The target is a phosphatase from a Gemmatimonadota bacterium.

Target sequence: MPIEGLLTSGQVTEEQYDALAEGGYRHFISLRPESEDGAGWEEAYAQPGTFNRIPIAGAGDLTRENVAALDELLDEAGDDPAVLYCASSNRVGALLALRAYWMDGVPAEEAAELGRAAGMTRLEAPVLELLGLTEGSGR

Starting minibinder: MSRKERIAEAFAKFLKEFLKEEVDKVDFIITDKHFLFIPAPKGKGLLHHFLVFKVDDGVAQYIAENDNYSKEELEKIKKEFEKIVKSN

All structures and effects described here come from prediction rather than measurement, and real binding may differ.

## Variant 1

Problem: The binder's strand residue Ile29 grazes target Gly23 and Tyr25. Its loop residue His49 contacts target Ser9, and neighbouring Phe50 lies against target Leu7, Ser9, Gln16 and Leu20. Which binds more strongly, Ile29→Lys + His49→Thr + Phe50→Ala or the starting design, our first incumbent?

Solution: The incumbent, by a wide predicted margin. Lys29 meets target Gly23, but Thr49 only brushes target Leu7, Ala50 retains only that leucine, and the binder shifts. Removing the ring probably leaves a partly hydrophobic patch unfilled.

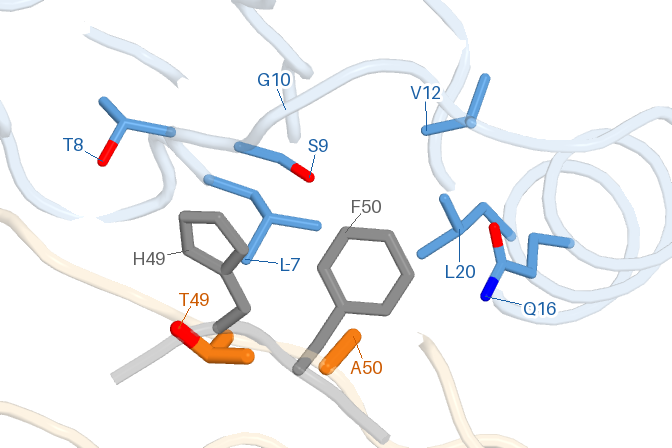
Phe50→Ala and His49→Thr near target Leu7, Ser9, Gln16 and Leu20, with old side chains gray, new ones orange and target residues blue. Dashes in these pictures mark polar contacts in a single prediction; the discussion ignores those that don't recur across predictions.

## Variant 2

Problem: In the binder's loops, Glu21 has no stable contact, His49 touches target Ser9 and Glu65 touches target Thr13. Gain, loss or no change from Glu21→Asp + His49→Arg + Glu65→Lys?

Solution: A predicted loss. Asp21 and Arg49 find no lasting partner, and Lys65 only skims target Gln16. Giving up the old contacts may explain it.

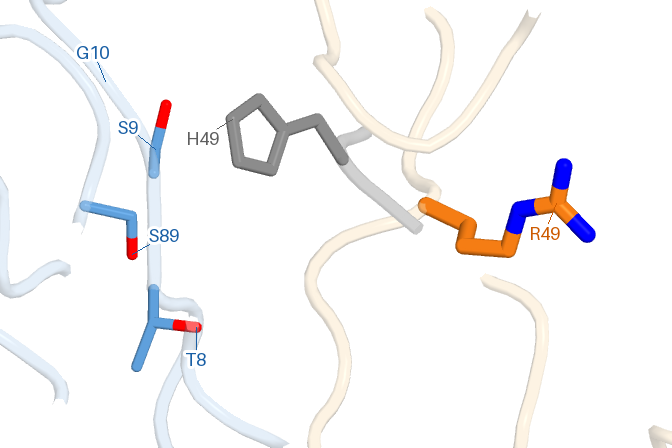
His49→Arg near target Thr8, Ser9 and Gly10.

## Variant 3

Problem: Binder strand residue Ile38 grazes target Leu7 and Tyr25; Ile29 and Phe50 sit as before. Would Ile29→Lys + Ile38→Glu + Phe50→Ala compromise the binder's hold?

Solution: Yes, severely, the prediction says. Lys29 hydrogen-bonds to the target's Gly23 backbone and Glu38 to its Tyr25, but Ala50 again keeps only target Leu7. The new bonds apparently cannot offset the lost packing.

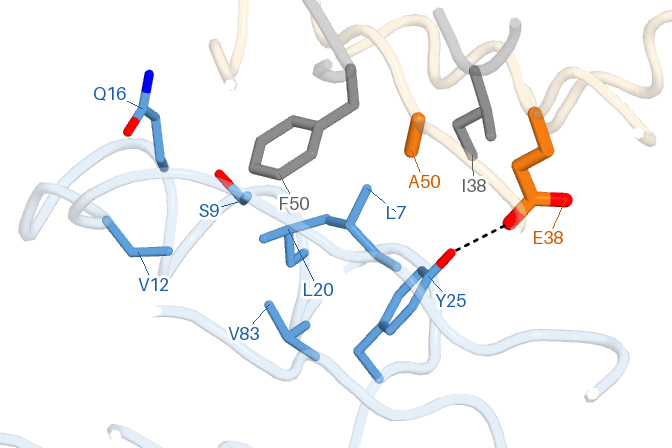
Phe50→Ala and Ile38→Glu near target Leu7, Leu20 and Tyr25.

## Variant 4

Problem: In the binder's loops, His48 lacks a steady partner, while Ile63 touches target Glu15 and hydrogen-bonds through backbone to target Gln16. Ile38 still grazes target Leu7 and Tyr25. Should we expect Ile38→Glu + His48→Lys + Ile63→Tyr to boost binding?

Solution: Yes, a boost is predicted, and all three substitutions enter the new incumbent. Glu38 accepts a hydrogen bond from target Tyr25, and Tyr63 adds packing on target Gln16. The binder repositions, with Lys48 lying against target Gly5 and Leu7 and pairing backbones with target Leu6 and Thr8. This strand-like pairing plausibly helps, outweighing a lost salt bridge between binder Lys54 and target Glu15.

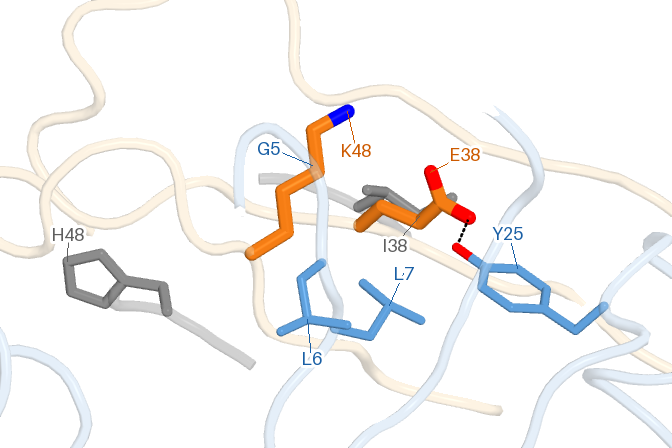
His48→Lys and Ile38→Glu near target Gly5, Leu6, Leu7 and Tyr25, with the old binder overlaid on the new pose.

## Variant 5

Problem: Binder strand residue Leu36 contacts target Leu20, loop residue Lys44 contacts target Ala117, and loop residue Val55 has no regular partner. Does Leu36→Ile + Lys44→Phe + Val55→Ile do anything to binding?

Solution: Yes, it strengthens predicted binding, and this variant becomes the incumbent. Ile36 covers target Ala19 and Leu20, Phe44 spreads over the target helix at Glu113, Leu114 and Ala117, and Ile55 remains unengaged. The loop resettles: binder Gly45 pairs backbones with target Gly5, and binder Leu47 now pairs with target Leu6 and Thr8. Broader nonpolar burial is a likely reason, though no substitution is isolated.

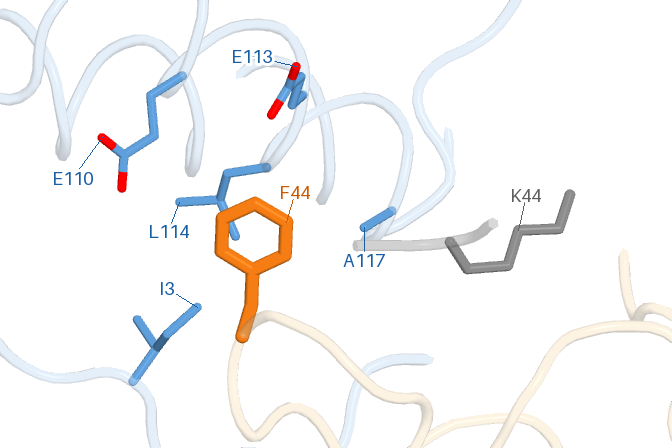
Lys44→Phe near target Glu113, Leu114 and Ala117, with the old binder overlaid on the new pose.

## Variant 6

Problem: Binder Ile29 now rests on target Gly23, while loop residues Glu65 and Asn68 have no settled contacts. Rank Ile29→Lys + Glu65→Ser + Asn68→Leu against the incumbent.

Solution: The incumbent appears far stronger. Lys29 hydrogen-bonds to target Tyr25, Ser65 brushes target Ser9 and Gly10, and Leu68 stays free. Binder Glu38 loses its packing on that tyrosine, and binder Gly45 its backbone bond, so lysine may disturb the surrounding fit.

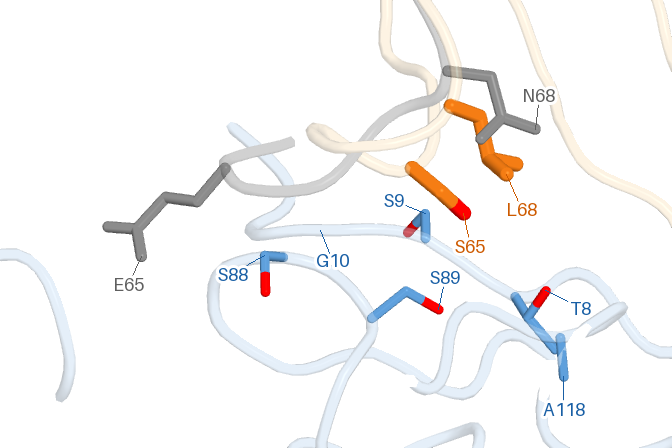
Glu65→Ser and Asn68→Leu near target Ser9, Gly10 and Ser88, with the old binder overlaid on the new pose.

## Variant 7

Problem: Binder loop residue Leu46 nestles among target Ile3, Leu6 and Ala118; His49 and Glu65 are unengaged. Gain, loss or no change from Leu46→Phe + His49→Asn + Glu65→Ser?

Solution: A computed loss. Phe46 moves to target Pro2 and Leu114, Asn49 and Ser65 make only glancing contacts, and binder Gly45 loses its pairing. The ring may fit leucine's niche poorly.

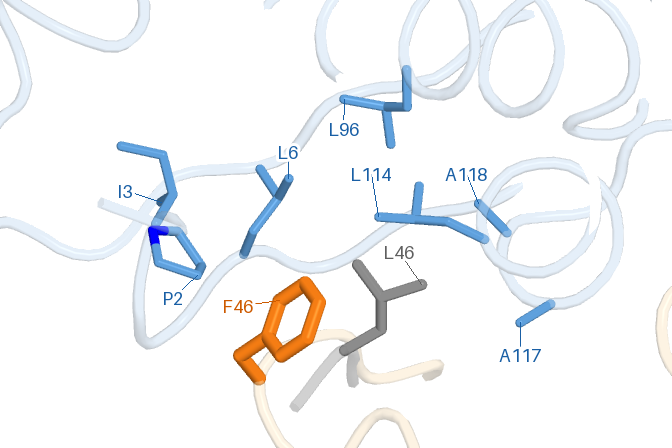
Leu46→Phe near target Pro2, Ile3, Leu6, Leu114 and Ala118.

## Variant 8

Problem: Binder Ile29 touches target Gly23, Ile36 covers target Ala19 and Leu20, and loop residue Asn66 meets target Ser88. Would Ile29→Lys + Ile36→Thr + Asn66→His compromise the hold?

Solution: Yes, the modelled hold weakens greatly. Lys29 keeps its contact, but Thr36 scarcely reaches its partners and His66 only skims target Ser9 and Gly10. Small, polar threonine probably covers the nonpolar helix face poorly.

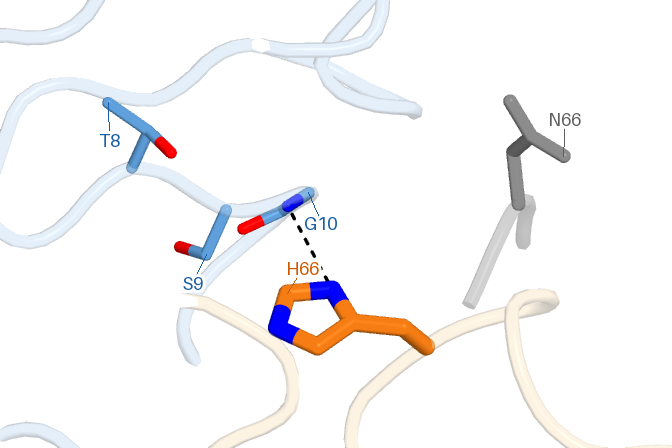
Asn66→His near target Thr8, Ser9 and Gly10, with the old binder overlaid on the new pose.

## Variant 9

Problem: Binder Phe44 lies on the target's Leu114 helix, Leu47 pairs with target Leu6 and Thr8, and Phe50 spans target Leu7, Ser9, Gln16 and Leu20. Should Phe44→Trp + Leu47→Ile + Phe50→Asn boost binding?

Solution: No, expect a steep decline. Trp44 adds target Glu110 and Ile47 preserves leucine's contacts, but Asn50 retains only target Leu7. The missing phenylalanine is again the leading suspect.

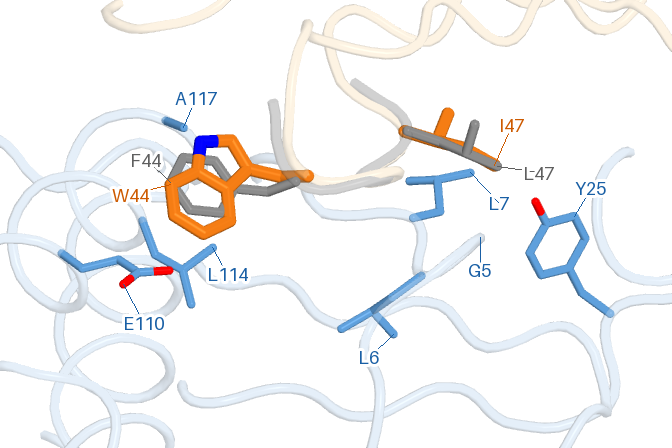
Phe44→Trp and Leu47→Ile near target Leu6, Leu7, Glu110 and Leu114.

## Variant 10

Problem: Binder loop residue Asp32 forms a backbone hydrogen bond with target Glu22, despite their like charges. Leu46 and Phe50 fill the sites around target Leu6 and Leu20. Does Asp32→Tyr + Leu46→Met + Phe50→Tyr affect binding?

Solution: Yes, predicted binding falls sharply. The variant cannot be placed reliably, so contacts offer no explanation. Burying a hydroxyl at position 50 is one possible cost.

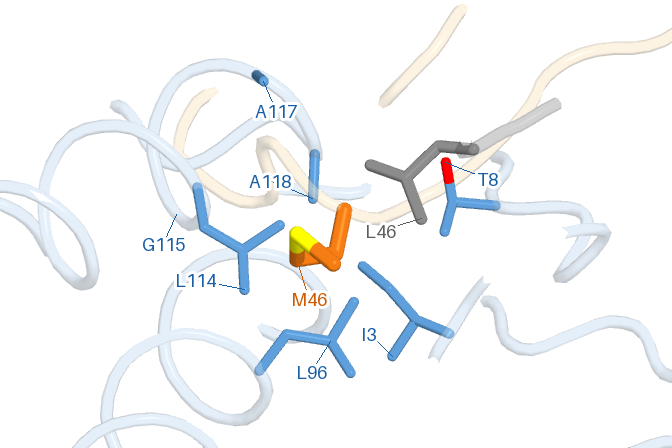
Leu46→Met near target Ile3, Leu114 and Ala118, with the variant overlaid on the incumbent's pose.

## Variant 11

Problem: Binder Glu38 hydrogen-bonds to target Tyr25, Gly45 pairs with target Gly5, and Tyr63 bonds through backbone to target Gln16. Rank Glu38→Asp + Gly45→Leu + Tyr63→Phe against the incumbent.

Solution: The incumbent is predicted to be much stronger. Phe63 keeps its bond, but Asp38 trades the tyrosine for target Leu7, and Leu45 loses the pairing. Aspartate may be too short, and the loop may need glycine's flexibility.

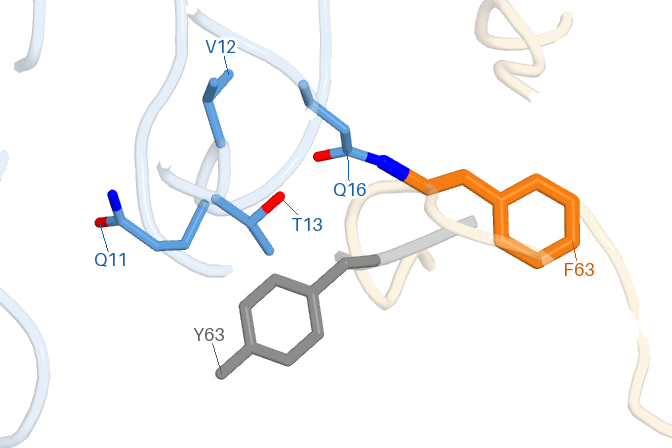
Tyr63→Phe near target Thr13 and Gln16.

## Variant 12

Problem: Binder Ile29 rests on target Gly23; loop residues Tyr62 and Glu65 lack lasting contacts. Gain, loss or no change from Ile29→Val + Tyr62→Phe + Glu65→Asp?

Solution: A large predicted loss. Val29 keeps its contact, Phe62 stays free and Asp65 grazes target Ser9, Gly10 and Gln16. The binder shifts and Gly45 comes unpaired, but the contacts do not show why such mild changes cost so much.

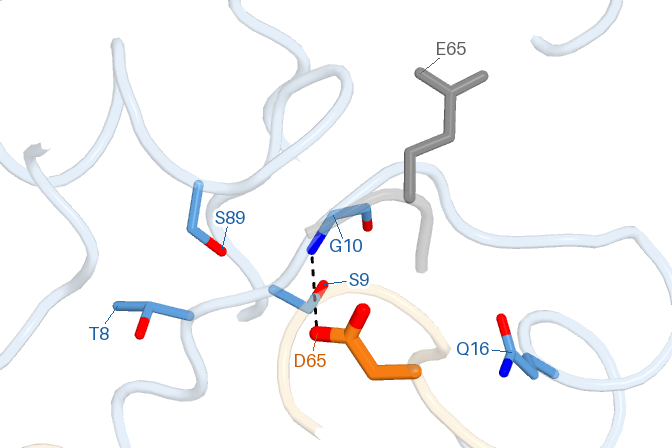
Glu65→Asp near target Ser9, Gly10 and Gln16, with the old binder overlaid on the new pose.

## Variant 13

Problem: Binder helix residue Leu15 has no steady target contact, while Leu46 and Leu47 grip the target from Ile3 to Thr8. Would Leu15→Phe + Leu46→Arg + Leu47→Gly compromise the hold?

Solution: Yes, it is expected to loosen drastically. Phe15 and Arg46 find no stable partner, and Gly47 merely brushes target Leu7, its backbone bonds gone. Charge and extra flexibility probably unseat the loop.

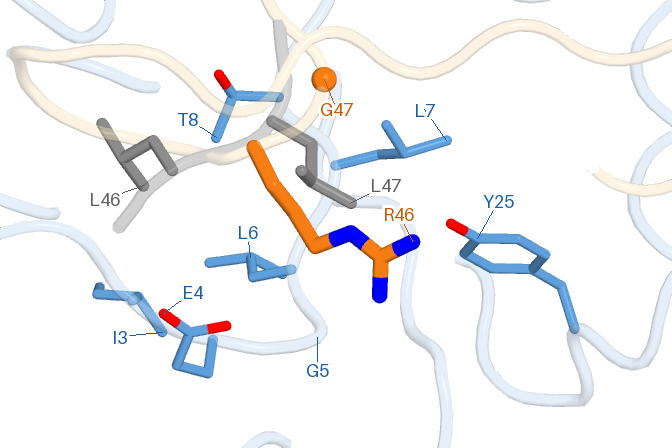
Leu46→Arg and Leu47→Gly near target Ile3, Leu6, Leu7 and Thr8.

## Variant 14

Problem: Binder Ile36 covers target Ala19 and Leu20, Gly45 pairs with target Gly5, and Leu46 contacts target Ile3, Leu6 and Ala118. Should Ile36→Trp + Gly45→Asp + Leu46→Ala boost binding?

Solution: No, a major decline is predicted, with no dependable placement. Tryptophan could crowd its site and alanine underfill its own, but this is conjecture.

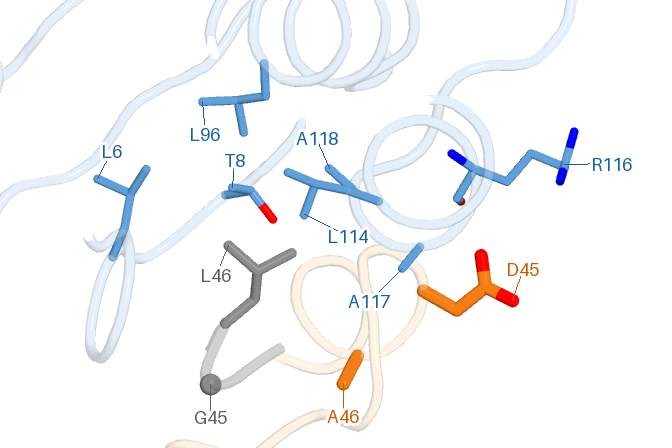
Leu46→Ala and Gly45→Asp near target Leu6, Leu114 and Ala118, with the variant overlaid on the incumbent's pose.

## Variant 15

Problem: Binder Lys48 now touches target Ala117 and hydrogen-bonds to its backbone. Ile36 covers target Ala19 and Leu20, and Tyr62 is unengaged. Does Ile36→Lys + Lys48→Arg + Tyr62→His affect binding?

Solution: Yes, computed binding is far weaker. The binder's position is too uncertain to read contacts, though a charge at position 36 would presumably suit its nonpolar partners badly.

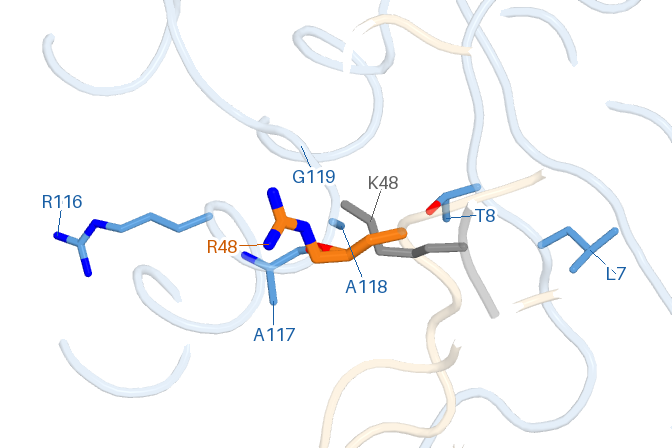
Lys48→Arg near target Arg116, Ala117 and Ala118.

## Variant 16

Problem: Binder Glu38 bonds to target Tyr25 and Tyr63 to target Gln16, while Glu65 is free. Rank Glu38→Ile + Tyr63→Glu + Glu65→Pro against the incumbent.

Solution: The incumbent appears much stronger. Ile38 moves to target Leu7, Glu63 and Pro65 only skim target Gln16, and both hydrogen bonds disappear. Their loss probably contributes, and target Glu15 may repel Glu63.

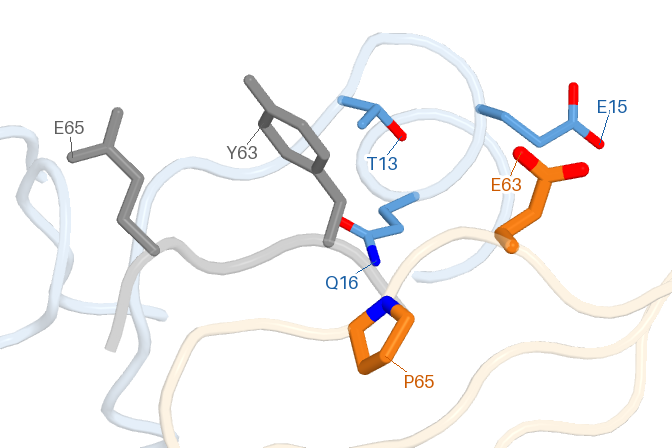
Tyr63→Glu and Glu65→Pro near target Thr13, Glu15 and Gln16, with the old binder overlaid on the new pose.

## Variant 17

Problem: Binder Ile36 contacts target Ala19 and Leu20, Glu38 holds target Tyr25, and Glu65 has no fixed partner. Gain, loss or no change from Ile36→Met + Glu38→Asp + Glu65→Trp?

Solution: A heavy predicted loss. No trustworthy arrangement emerges, leaving the cause open, though aspartate missed the tyrosine in variant 11.

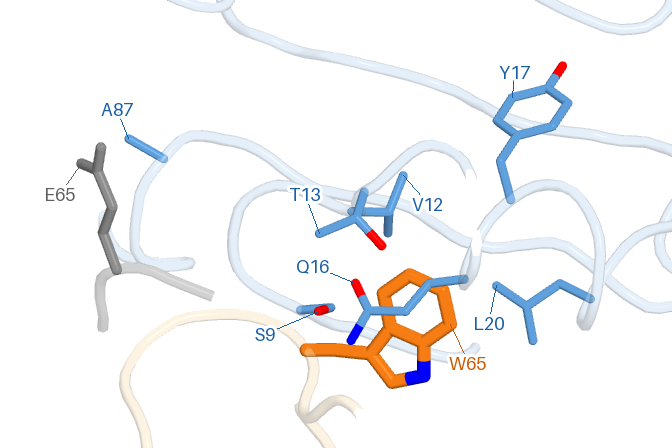
Glu65→Trp near target Ser9, Thr13 and Gln16, with the variant overlaid on the incumbent's pose.

## Variant 18

Problem: Binder Gly45 pairs with target Gly5, Phe50 bridges target Leu7 and Leu20, and strand residue Val52 touches target Ala19. Would Gly45→Ile + Phe50→Ala + Val52→Ile compromise the hold?

Solution: Yes, the predicted hold is far looser. Ile45 exchanges pairing for contact with target Ile3, and Ala50 keeps only target Leu7. Ile52 reaches target Gln16 and Leu20 but apparently cannot replace the ring. Binder Thr31 and His34 also lose hydrogen bonds to target Glu22.

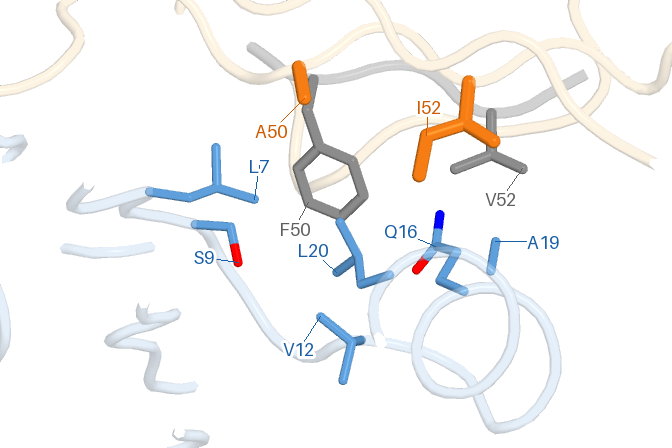
Phe50→Ala and Val52→Ile near target Leu7, Gln16, Ala19 and Leu20.

## Variant 19

Problem: Binder Phe44 covers target Glu113, Leu114 and Ala117, Gly45 pairs with target Gly5, and Tyr63 bonds to target Gln16. Should Phe44→Trp + Gly45→Gln + Tyr63→Lys boost binding?

Solution: No, expect a sharp drop. Trp44 loses target Ala117, Gln45 only grazes target Ile3, and Lys63 disengages. The missing backbone bonds are a likely cause.

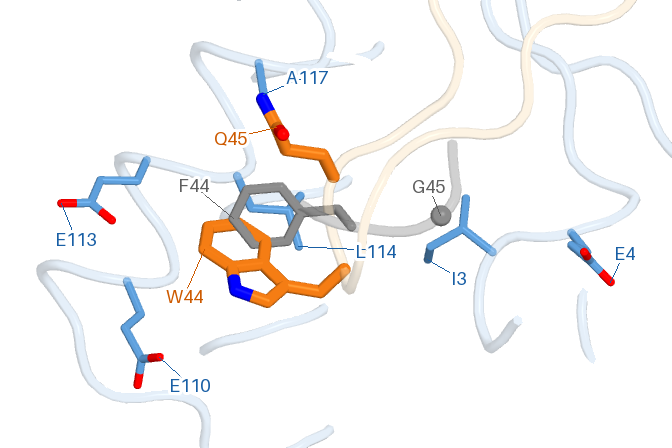
Phe44→Trp and Gly45→Gln near target Ile3, Glu113, Leu114 and Ala117.

## The resulting design

Variant 5 is the overall best, with a confidently modelled interface and far stronger predicted binding than the start. It carries Leu36→Ile + Ile38→Glu + Lys44→Phe + His48→Lys + Val55→Ile + Ile63→Tyr.

Final sequence: MSRKERIAEAFAKFLKEFLKEEVDKVDFIITDKHFIFEPAPKGFGLLKHFLVFKIDDGVAQYYAENDNYSKEELEKIKKEFEKIVKSN

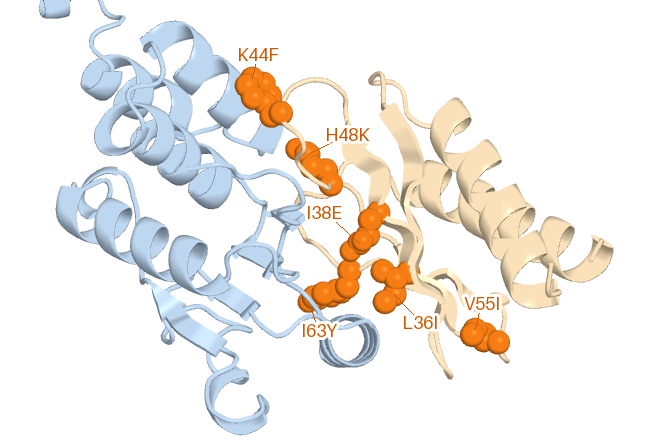
The final complex, with the target pale blue, the binder pale orange and side chains that differ from the start as orange spheres.

## What this target wants

The predictions favor a binder loop that pairs backbones with the target's Gly5 to Thr8 stretch. Binder Gly45 and Leu47 supply that pairing, Leu46 fills the niche beside target Ile3, Leu6 and Ala118, and Phe44 and Lys48 engage the target helix at Ala117.

They also favor phenylalanine at binder position 50, between target Leu7 and Leu20, and a medium-sized aliphatic side chain at 36, over target Ala19 and Leu20. Polar contacts surround these: binder Glu38 to target Tyr25, binder Thr31 and His34 to target Glu22, and a backbone bond from binder Tyr63 to target Gln16.

Substitutions always came in groups, so individual blame is inferred. Still, the predictions argue against replacing binder Phe50, Gly45 or Leu46, shortening Glu38, putting lysine at 29, or placing polar or very bulky side chains at 36.